Mutating a minibinder against HisH

The target is the bacterial imidazole glycerol phosphate synthase subunit HisH.

Target sequence: MAATRTTWWRRSSRPLRGRSPRRVTVTAALTRSRPPKACCEVTVGAPSHVPPRVAVVDYGMGNLASVAKALARSGADVRVTQSAAEVRGAAGVVLPGVGAFGDAAARLEQTGLGAVVLERIAAGTPFLGVCLGLQLLFESSSEGGRRPGLGVLGGTVELLPTDLKVPHIGWNDLEWGPAGAGMARGLPAPAIVYFVHSYAALPTDPAVVAATTDYGGRVVAAVARDNVWAVQFHPEKSSAVGLQLLGNFVATIRQEAGLS

Starting binder: MNLKWKEDFDTIEEFARAYGKAYNKELEEQMIEEGAAGTAKEFFREQAQPNADVATEDAILDIGEDFTEEEQEEIYDIVLEGMEEYLQ

Predicted complex (target, then binder):
């Protein structure tokens, strides 16, 4: 049975929802008016937690609002941008994406943003690729015919080699390798994250494999090398686990900038 | 998702319901981008609880208030109703 992974792990951390009829009276908290427009309380004192500027590269593909929101919650000053100048000026760069590899590669070339991303990676700027953004780091993908990627990492992107249902949709466990130590900091064991993809990376260098998942075989779920991180899953859809991982990424930016 | 509790909604119930609808809309859009449009209803049925758990955690963070366990369960039920309304 090619069933999606059950969600039993989520139930062990929440009160059981009773099967008996619920006498529903909406609590006062749920029917009260929203509070007055409140300012966010700003802690008075030394600015020891200045949020780093993170550019989310907008080349016309991806779920940018949710990625930006998750990064902001994780401590970043986020700019969703098509501007080369804003990407160059950022302390960290995020390349998101969903959809067809060839379309994304073409848009990155047409906008010139692919070259800016390569420039920032080469300069040592902390970088995070998300979903299609991981795949674009490789030399090519077979999706829709062989298409070149950015070529940051050796290897190709190929259709999931599995008898299970494709795309891989749902919640799955991560198995961390040594390259993933920075990403994994403070995550639960197992870390469970949300996947939606038909293609997966086949790196030529096993040292870049930060995490794998099991989906009818071993599937690369994350890669890391130097300043480059990338994940096949969607941390913006992965609850507290995803937010912690994004917080770990933001922490690398703070360390590079001398912020703590 | 661009839902703004403090700007657009009068009650937490209204926000939570809208949040559930918007959450499933966003997931379906991602599935369409991956070529899986024909499996969306089956996926949402099979993963309703974990998806609602995550959407509820996200919604509560957006609201920015402390809730009791009972109140969080109420929010979860409303988020799930919104998610199910989207599929109708």
């Amino acid at each position: 049975m090619a069933a999606t992974r059950t969600t039993w792990w989520r139930r062990s951390s929440r009160p059981l929802r009773g099967r008996s009829p619920r006498r529903v009276t909406v609590t006062a908290a749920l029917t009260r008016s929203r509070p007055p427009k409140a300012c966010c309380e700003v802690t008075v004192g030394a600015p020891s937690h200045v949020p780093p500027r993170v550019a989310v590269v907008d080349y016309g593909m991806g779920n940018l609002a949710s990625v930006a929101k998750a990064l902001a919650r994780s401590g970043a000053d986020v700019r969703v941008t098509q501007s080369a100048a804003e990407v160059r000026g950022a302390a960290g760069v995020v390349l998101p994406g969903v959809g067809a590899f060839g379309d994304a590669a073409a848009r990155l070339e047409q906008t010139g943003l692919g070259a800016v991303v390569l420039e920032r990676i080469a300069a040592g700027t902390p970088f995070l690729g998300v979903c299609l953004g991981l795949q674009l780091l490789f030399e090519s993908s077979s999706e829709g015919g062989r298409r070149p990627g950015l070529g940051v990492l050796g290897g190709t992107v190929e259709l999931l080699p599995t008898d299970l249902k494709v795309p891989h949709i749902g919640w799955n466990d991560l198995e961390w390798g040594p390259a993933g130590a920075g990403m994994a900091r403070g995550l639960p064991a197992p870390a469970i994250v949300y996947f939606v993809h038909s293609y997966a990376a086949l790196p030529t260098d096993p040292a870049v494999v930060a995490a794998t998942t099991d989906y009818g075989g071993r599937v690369v779920a994350a890669v890391a090398r130097d300043n480059v991180w990338a994940v096949q899953f969607h941390p913006e859809k992965s609850s507290a686990v995803g937010l912690q991982l994004l917080g770990n990424f933001v922490a690398t930016i703070r360390q590079e900038a001398g912020l703590s | 998702m661009n839902l703004k509790w403090k700007e657009d909604f009068d009650t937490i119930e209204e926000f939570a319901r809208a949040y559930g609808k918007a959450y499933n809309k966003e997931l379906e859009e991602q599935m369409i981008e991956e070529g899986a449009a024909g499996t969306a209803k089956e996926f949402f049925r099979e993963q309703a609880q974990p998806n609602a758990d995550v959407a509820t955690e996200d919604a509560i963070l957006d609201i920015g208030e402390d809730f009791t366990e009972e109140e969080q369960e109420e929010i979860y039920d409303i988020v799930l109703e919104g998610m199910e309304e989207y599929l109708q």

All structures and effects on binding described here come from a prediction model, not from laboratory measurement.

1. What happens if we mutate the binder's glutamate 7 to aspartate and glutamate 69 to arginine? Result: predicted affinity is about the same, and the starting design remains the incumbent. Loop position 7 only grazes target Arg34 with either acid. Position 69, in helix 3, has no lasting target contact before or after, which may be why it tolerates a charge reversal.

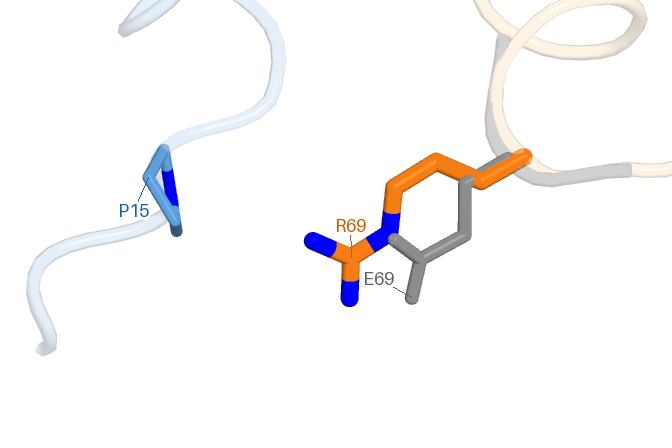
Glutamate 69 to arginine, with the old side chain in gray, the new one in orange and target Pro15 in blue. Dashes in these pictures mark polar contacts in a single prediction; only those that persist from model to model count as bonds in the text.

2. What about glutamate 7 to tryptophan with methionine 31 to asparagine? Result: predicted affinity falls sharply. In the incumbent, Met31 of helix 1 rests against target Ile169, a hydrophobic contact that a short, polar asparagine would probably serve poorly. The candidate has no reliable binding pose, however, and either mutation could be responsible.

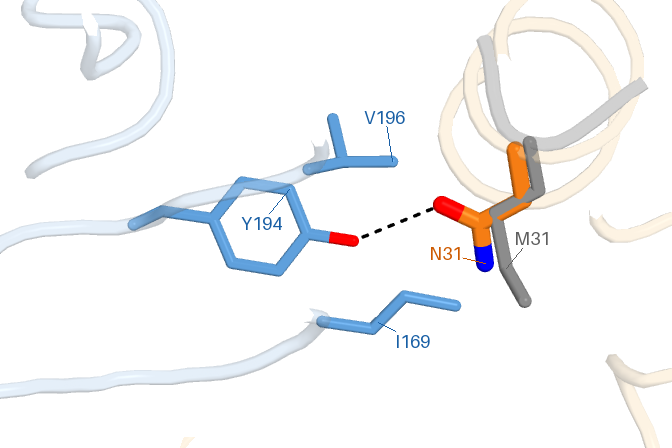
Methionine 31 to asparagine, with target Ile169, Tyr194 and Val196.

3. Suppose glutamate 7 to tryptophan comes with threonine 11 to glutamine? Result: this is expected to be a far weaker binder. The incumbent's Thr11, in the opening loop, lies against target Thr31, but the candidate cannot be placed with confidence. Suspicion falls on the bulky Trp7 it shares with candidate 2, although neither candidate isolates that mutation.

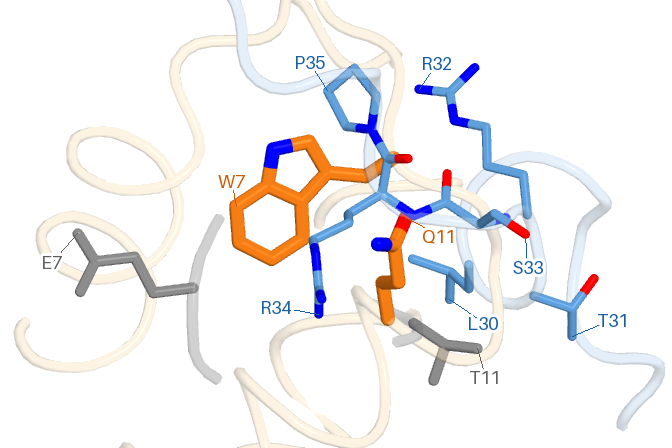
Glutamate 7 to tryptophan and threonine 11 to glutamine, laid onto the earlier design's pose beside target Leu30 through Pro35.

4. How does glutamate 26 to histidine fare? Result: predicted affinity decreases greatly. Binder Glu26, in helix 1, hydrogen bonds to target Asn63 and Ser66 and forms a salt bridge with target Lys237. A mostly neutral histidine ring cannot stand in for that negative charge, a likely reason that no dependable pose emerges.

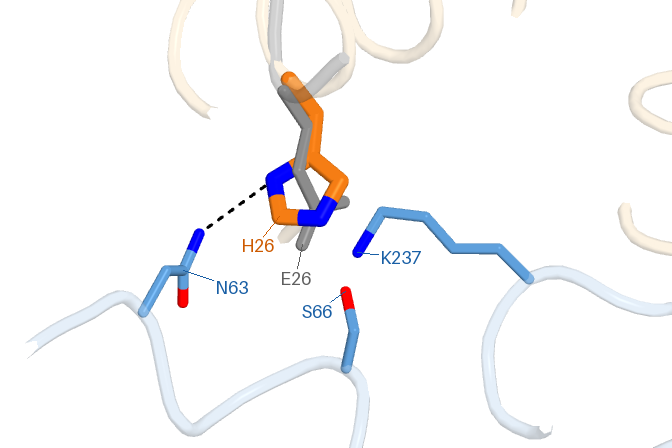
Glutamate 26 to histidine, with target Asn63, Ser66 and Lys237.

5. What follows from aspartate 62 to asparagine and glutamate 71 to asparagine? Result: the pair is predicted to weaken binding. Binder Asp62, in helix 2, forms salt bridges with target Lys69 and Arg73, which neutral asparagine merely brushes. Position 71, in helix 3, loses only faint contact with target Thr27 and Ala29. The lost salt bridges seem the likelier cause, though the mutations come together and the pose shifts.

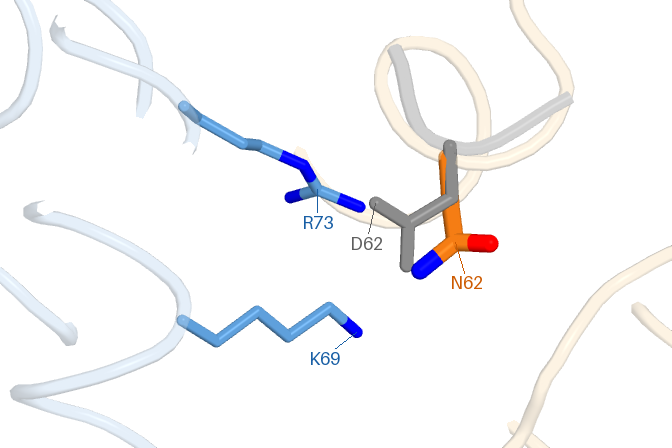
Aspartate 62 to asparagine near target Lys69 and Arg73, with the old binder laid onto the new pose.

6. What would you expect of glutamate 34 to histidine? Result: predicted affinity falls. Glu34, in binder helix 1, lies against target Val196 and His197. Histidine keeps the Val196 contact and hydrogen bonds to that residue's backbone, but loses His197. This exchange does not clearly explain the outcome, and it shows that a new hydrogen bond need not bring a net gain.

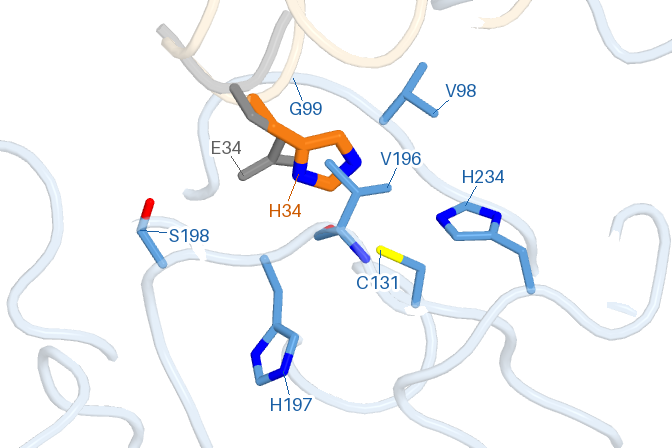
Glutamate 34 to histidine, with target residues including Val196, His197 and Ser198.

7. And valine 54 to alanine? Result: predicted affinity rises sharply, and this candidate becomes the incumbent. Val54, in binder helix 2, touches target Trp171 and Ser239, while alanine keeps only Trp171, and the pose shifts. Alanine favors helices more than branched valine does, and its smaller size may let the helix settle better against the target.

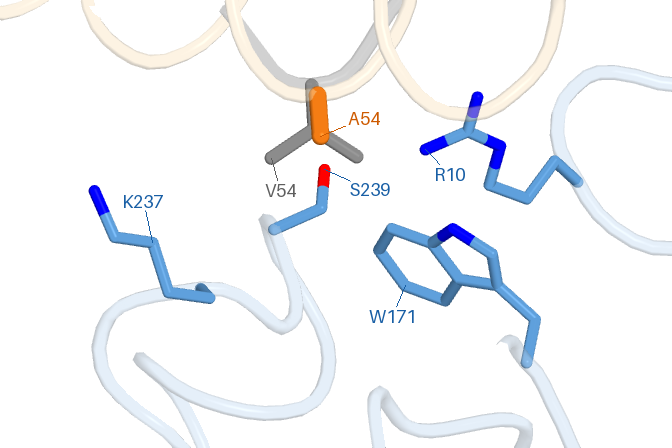
Valine 54 to alanine, with target Arg10, Trp171, Lys237 and Ser239.

8. Where do glutamate 13 to glutamine and leucine 27 to proline take us? Result: the candidate is expected to be a much weaker binder. Both sit in helix 1. Position 13 loses its backbone hydrogen bond to target Leu30, and position 27 trades target Tyr194 for Val196 while staying against Lys237. The pose moves, and binder Glu26 loses its salt bridge to that lysine. Proline, which disrupts a helix's hydrogen bonding, is a plausible culprit, but this pair alone cannot establish it.

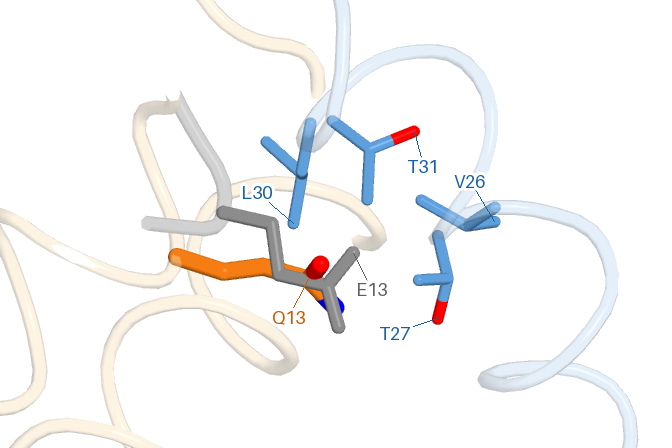
Glutamate 13 to glutamine, with target Val26, Thr27, Leu30 and Thr31.

9. What do tyrosine 23 to tryptophan and glutamine 30 to methionine do? Result: predicted affinity increases, and both helix 1 mutations are carried forward. Trp23 lies against target Lys237, as the tyrosine does. Met30 keeps the contact with target Val196 and adds His234, suggesting that a flexible, nonpolar chain suits this spot. In the shifted pose, binder Gln47 also hydrogen bonds to the backbone of target Ile169. Neither mutation can be credited alone.

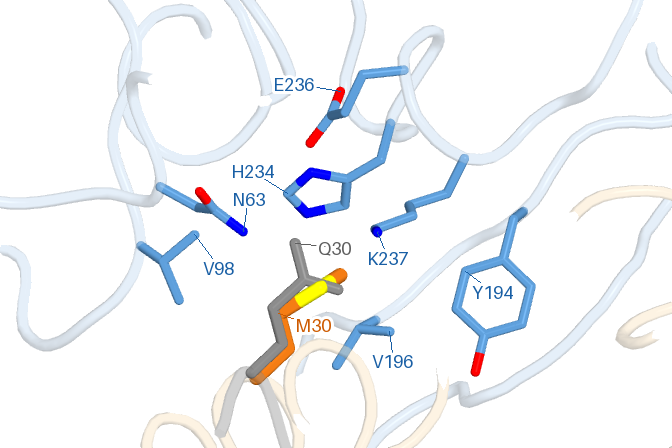
Glutamine 30 to methionine, with target residues including Val98, Val196, His234 and Lys237.

10. How about glutamate 33 to alanine with glutamine 49 to glutamate? Result: predicted affinity holds roughly level, so the incumbent stays. Ala33, in helix 1, retains contact with target Val98 but loses Gly99, so the long acid appears dispensable. Position 49, in helix 2, gives up only glancing contact with target Arg14 and Leu16.

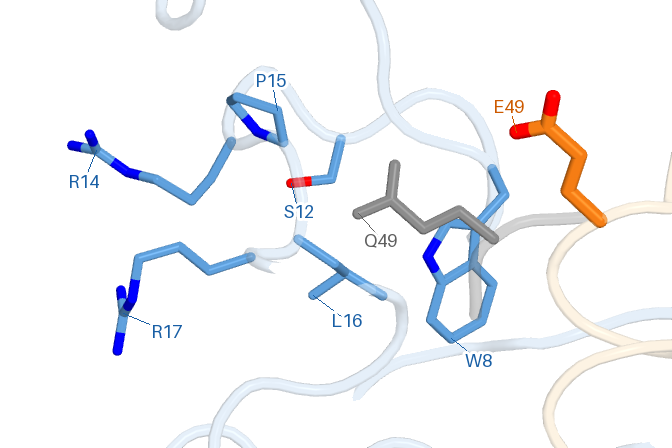
Glutamine 49 to glutamate, with target residues including Arg14, Leu16 and Arg17.

11. What does glutamate 13 to glutamine do alone? Result: predicted affinity is essentially unchanged, and the mutation is not kept. Contact with target Val26 and the backbone bond to target Leu30 disappear, while the pose shifts and binder Asp77 gains a salt bridge with target Arg22. This points to the proline as the trouble in candidate 8, although the incumbent has changed since then.

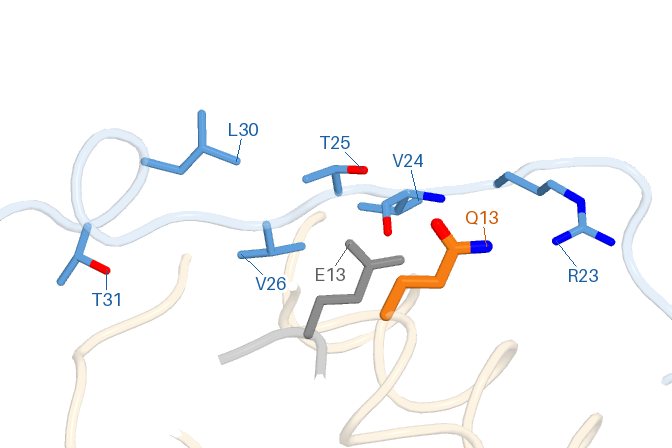
Glutamate 13 to glutamine, with target residues including Arg23, Val26 and Leu30.

12. What if we mutate aspartate 53 to glutamine and aspartate 58 to tryptophan? Result: the candidate is expected to bind about as well as the incumbent, which stays. These helix 2 positions give up salt bridges to target Arg14 and Arg73, respectively. In an altered pose, Trp58 lies against target Ala70 and Leu243, so hydrophobic contact may offset the lost charge pairing.

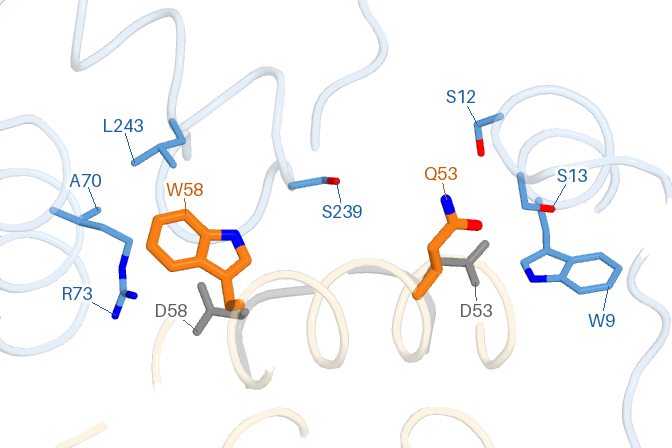
Aspartate 53 to glutamine and aspartate 58 to tryptophan, with target residues including Trp9, Ala70, Arg73 and Leu243.

13. What comes of phenylalanine 44 to leucine with glutamine 49 to glutamate? Result: these helix 2 mutations are predicted to strengthen binding, and both join the incumbent. Position 44 makes no persistent target contact either way, and Glu49 only skims target Leu16, Arg17 and Gly18. Elsewhere, binder Gln47 gains contact with target Tyr194, while binder Glu34 loses a hydrogen bond to target Ser198. Candidate 10 shows those same changes without benefit, so the contacts leave the gain unexplained. Leu44 may matter, but it is not tested alone.

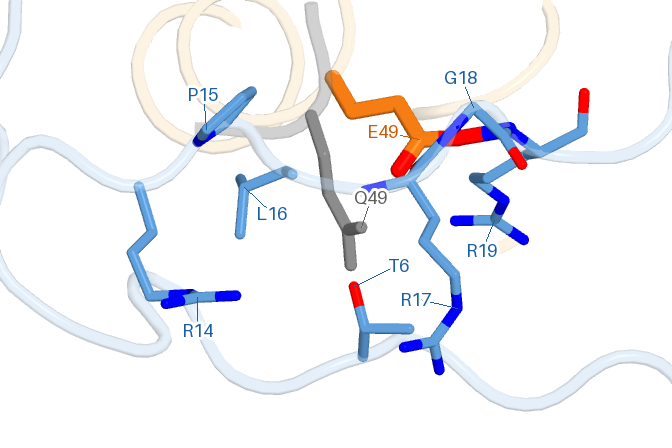
Glutamine 49 to glutamate, with target residues including Leu16, Arg17 and Gly18.

14. How does the design respond to isoleucine 12 to leucine? Result: predicted affinity hardly moves, and the incumbent stands. The pose changes, taking this helix 1 position from target Leu30 to target Arg5 and Trp8. Binder Glu74 and Ile75 meet target Trp9, while the opening loop loses contacts with target Arg34 and Pro35. These gains and losses may roughly cancel.

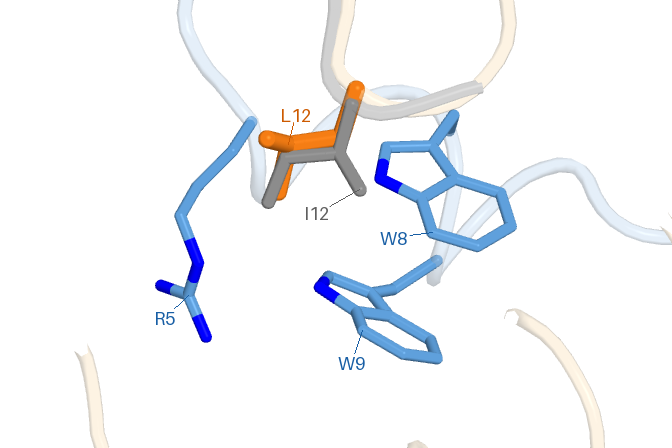
Isoleucine 12 to leucine near target Arg5, Trp8 and Trp9, with the old binder laid onto the new pose.

15. What is the effect of glutamate 57 to leucine? Result: there is no clear change in predicted affinity, so glutamate stays. This helix 2 position exchanges a hydrogen bond to target Ser239 for packing against Ser239 and Ala240. The pose shifts, again at the expense of opening loop contacts. Either polar or nonpolar chemistry seems acceptable here.

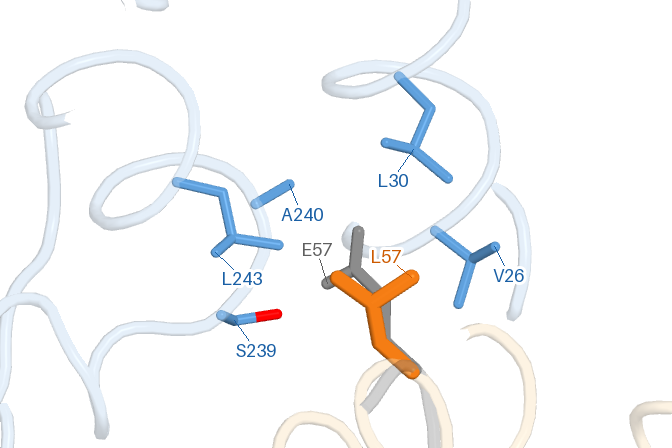
Glutamate 57 to leucine near target Ser239, Ala240 and Leu243, with the old binder laid onto the new pose.

16. What happens with tryptophan 5 to phenylalanine? Result: predicted affinity stays about level, and the incumbent is retained. Binder Trp5 rests against target Arg34 and Pro35, whereas the smaller ring finds no stable partner. Backbone hydrogen bonds from binder Lys6, Glu7 and Phe9 to target Arg34 also go, suggesting that this loop's grip contributes little.

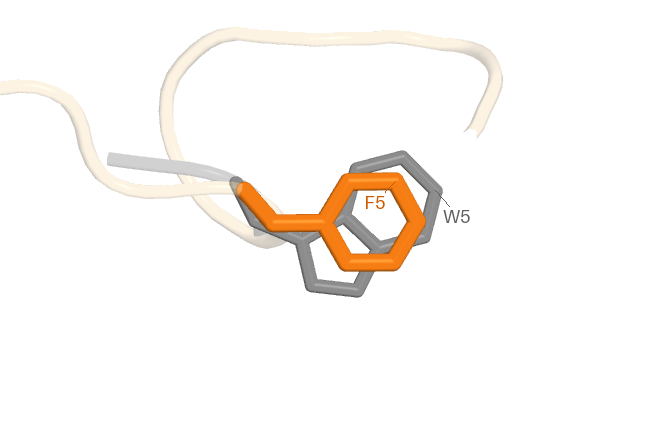
Tryptophan 5 to phenylalanine, with the old binder laid onto the new pose.

The best design overall is candidate 13, which has a confidently modelled interface and is expected to be a far stronger binder than the start. It carries tyrosine 23 to tryptophan, glutamine 30 to methionine, phenylalanine 44 to leucine, glutamine 49 to glutamate and valine 54 to alanine.

Final binder: MNLKWKEDFDTIEEFARAYGKAWNKELEEMMIEEGAAGTAKEFLREQAEPNADAATEDAILDIGEDFTEEEQEEIYDIVLEGMEEYLQ

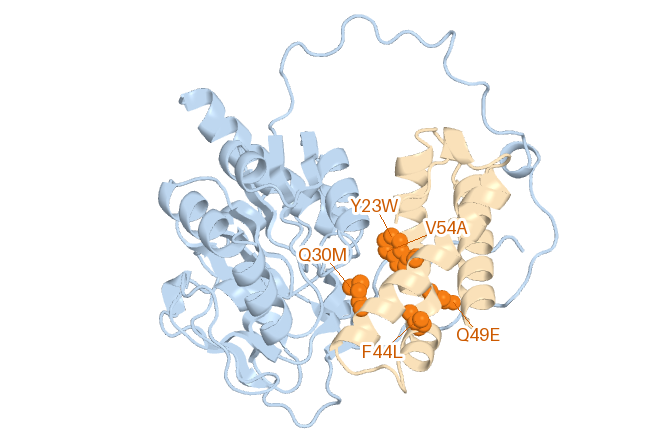
The whole final complex, with the target in pale blue, the binder in pale orange and side chains that differ from the start as orange spheres.

So what does this target want from a binder? On binder helix 1, the predictions favor glutamate at 26, facing target Asn63, Ser66 and Lys237, and glutamate over histidine at 34. They also favor a hydrophobic face of Trp23, Leu27, Met30 and Met31 against target Ile169, Tyr194, Val196 and Lys237, though that evidence comes from paired mutations.

On helix 2, the clearest preference is for a small alanine at 54 against target Trp171. An acid at 62, opposite target Lys69 and Arg73, appears worth keeping, and Leu44 with Glu49 is favored as a pair. Binder positions 5, 12, 13, 33, 53, 57 and 58 tolerate the replacements tried. The predictions argue against histidine at 26 or 34 and, less directly, against proline at 27, tryptophan at 7 and removal of the charge at 62.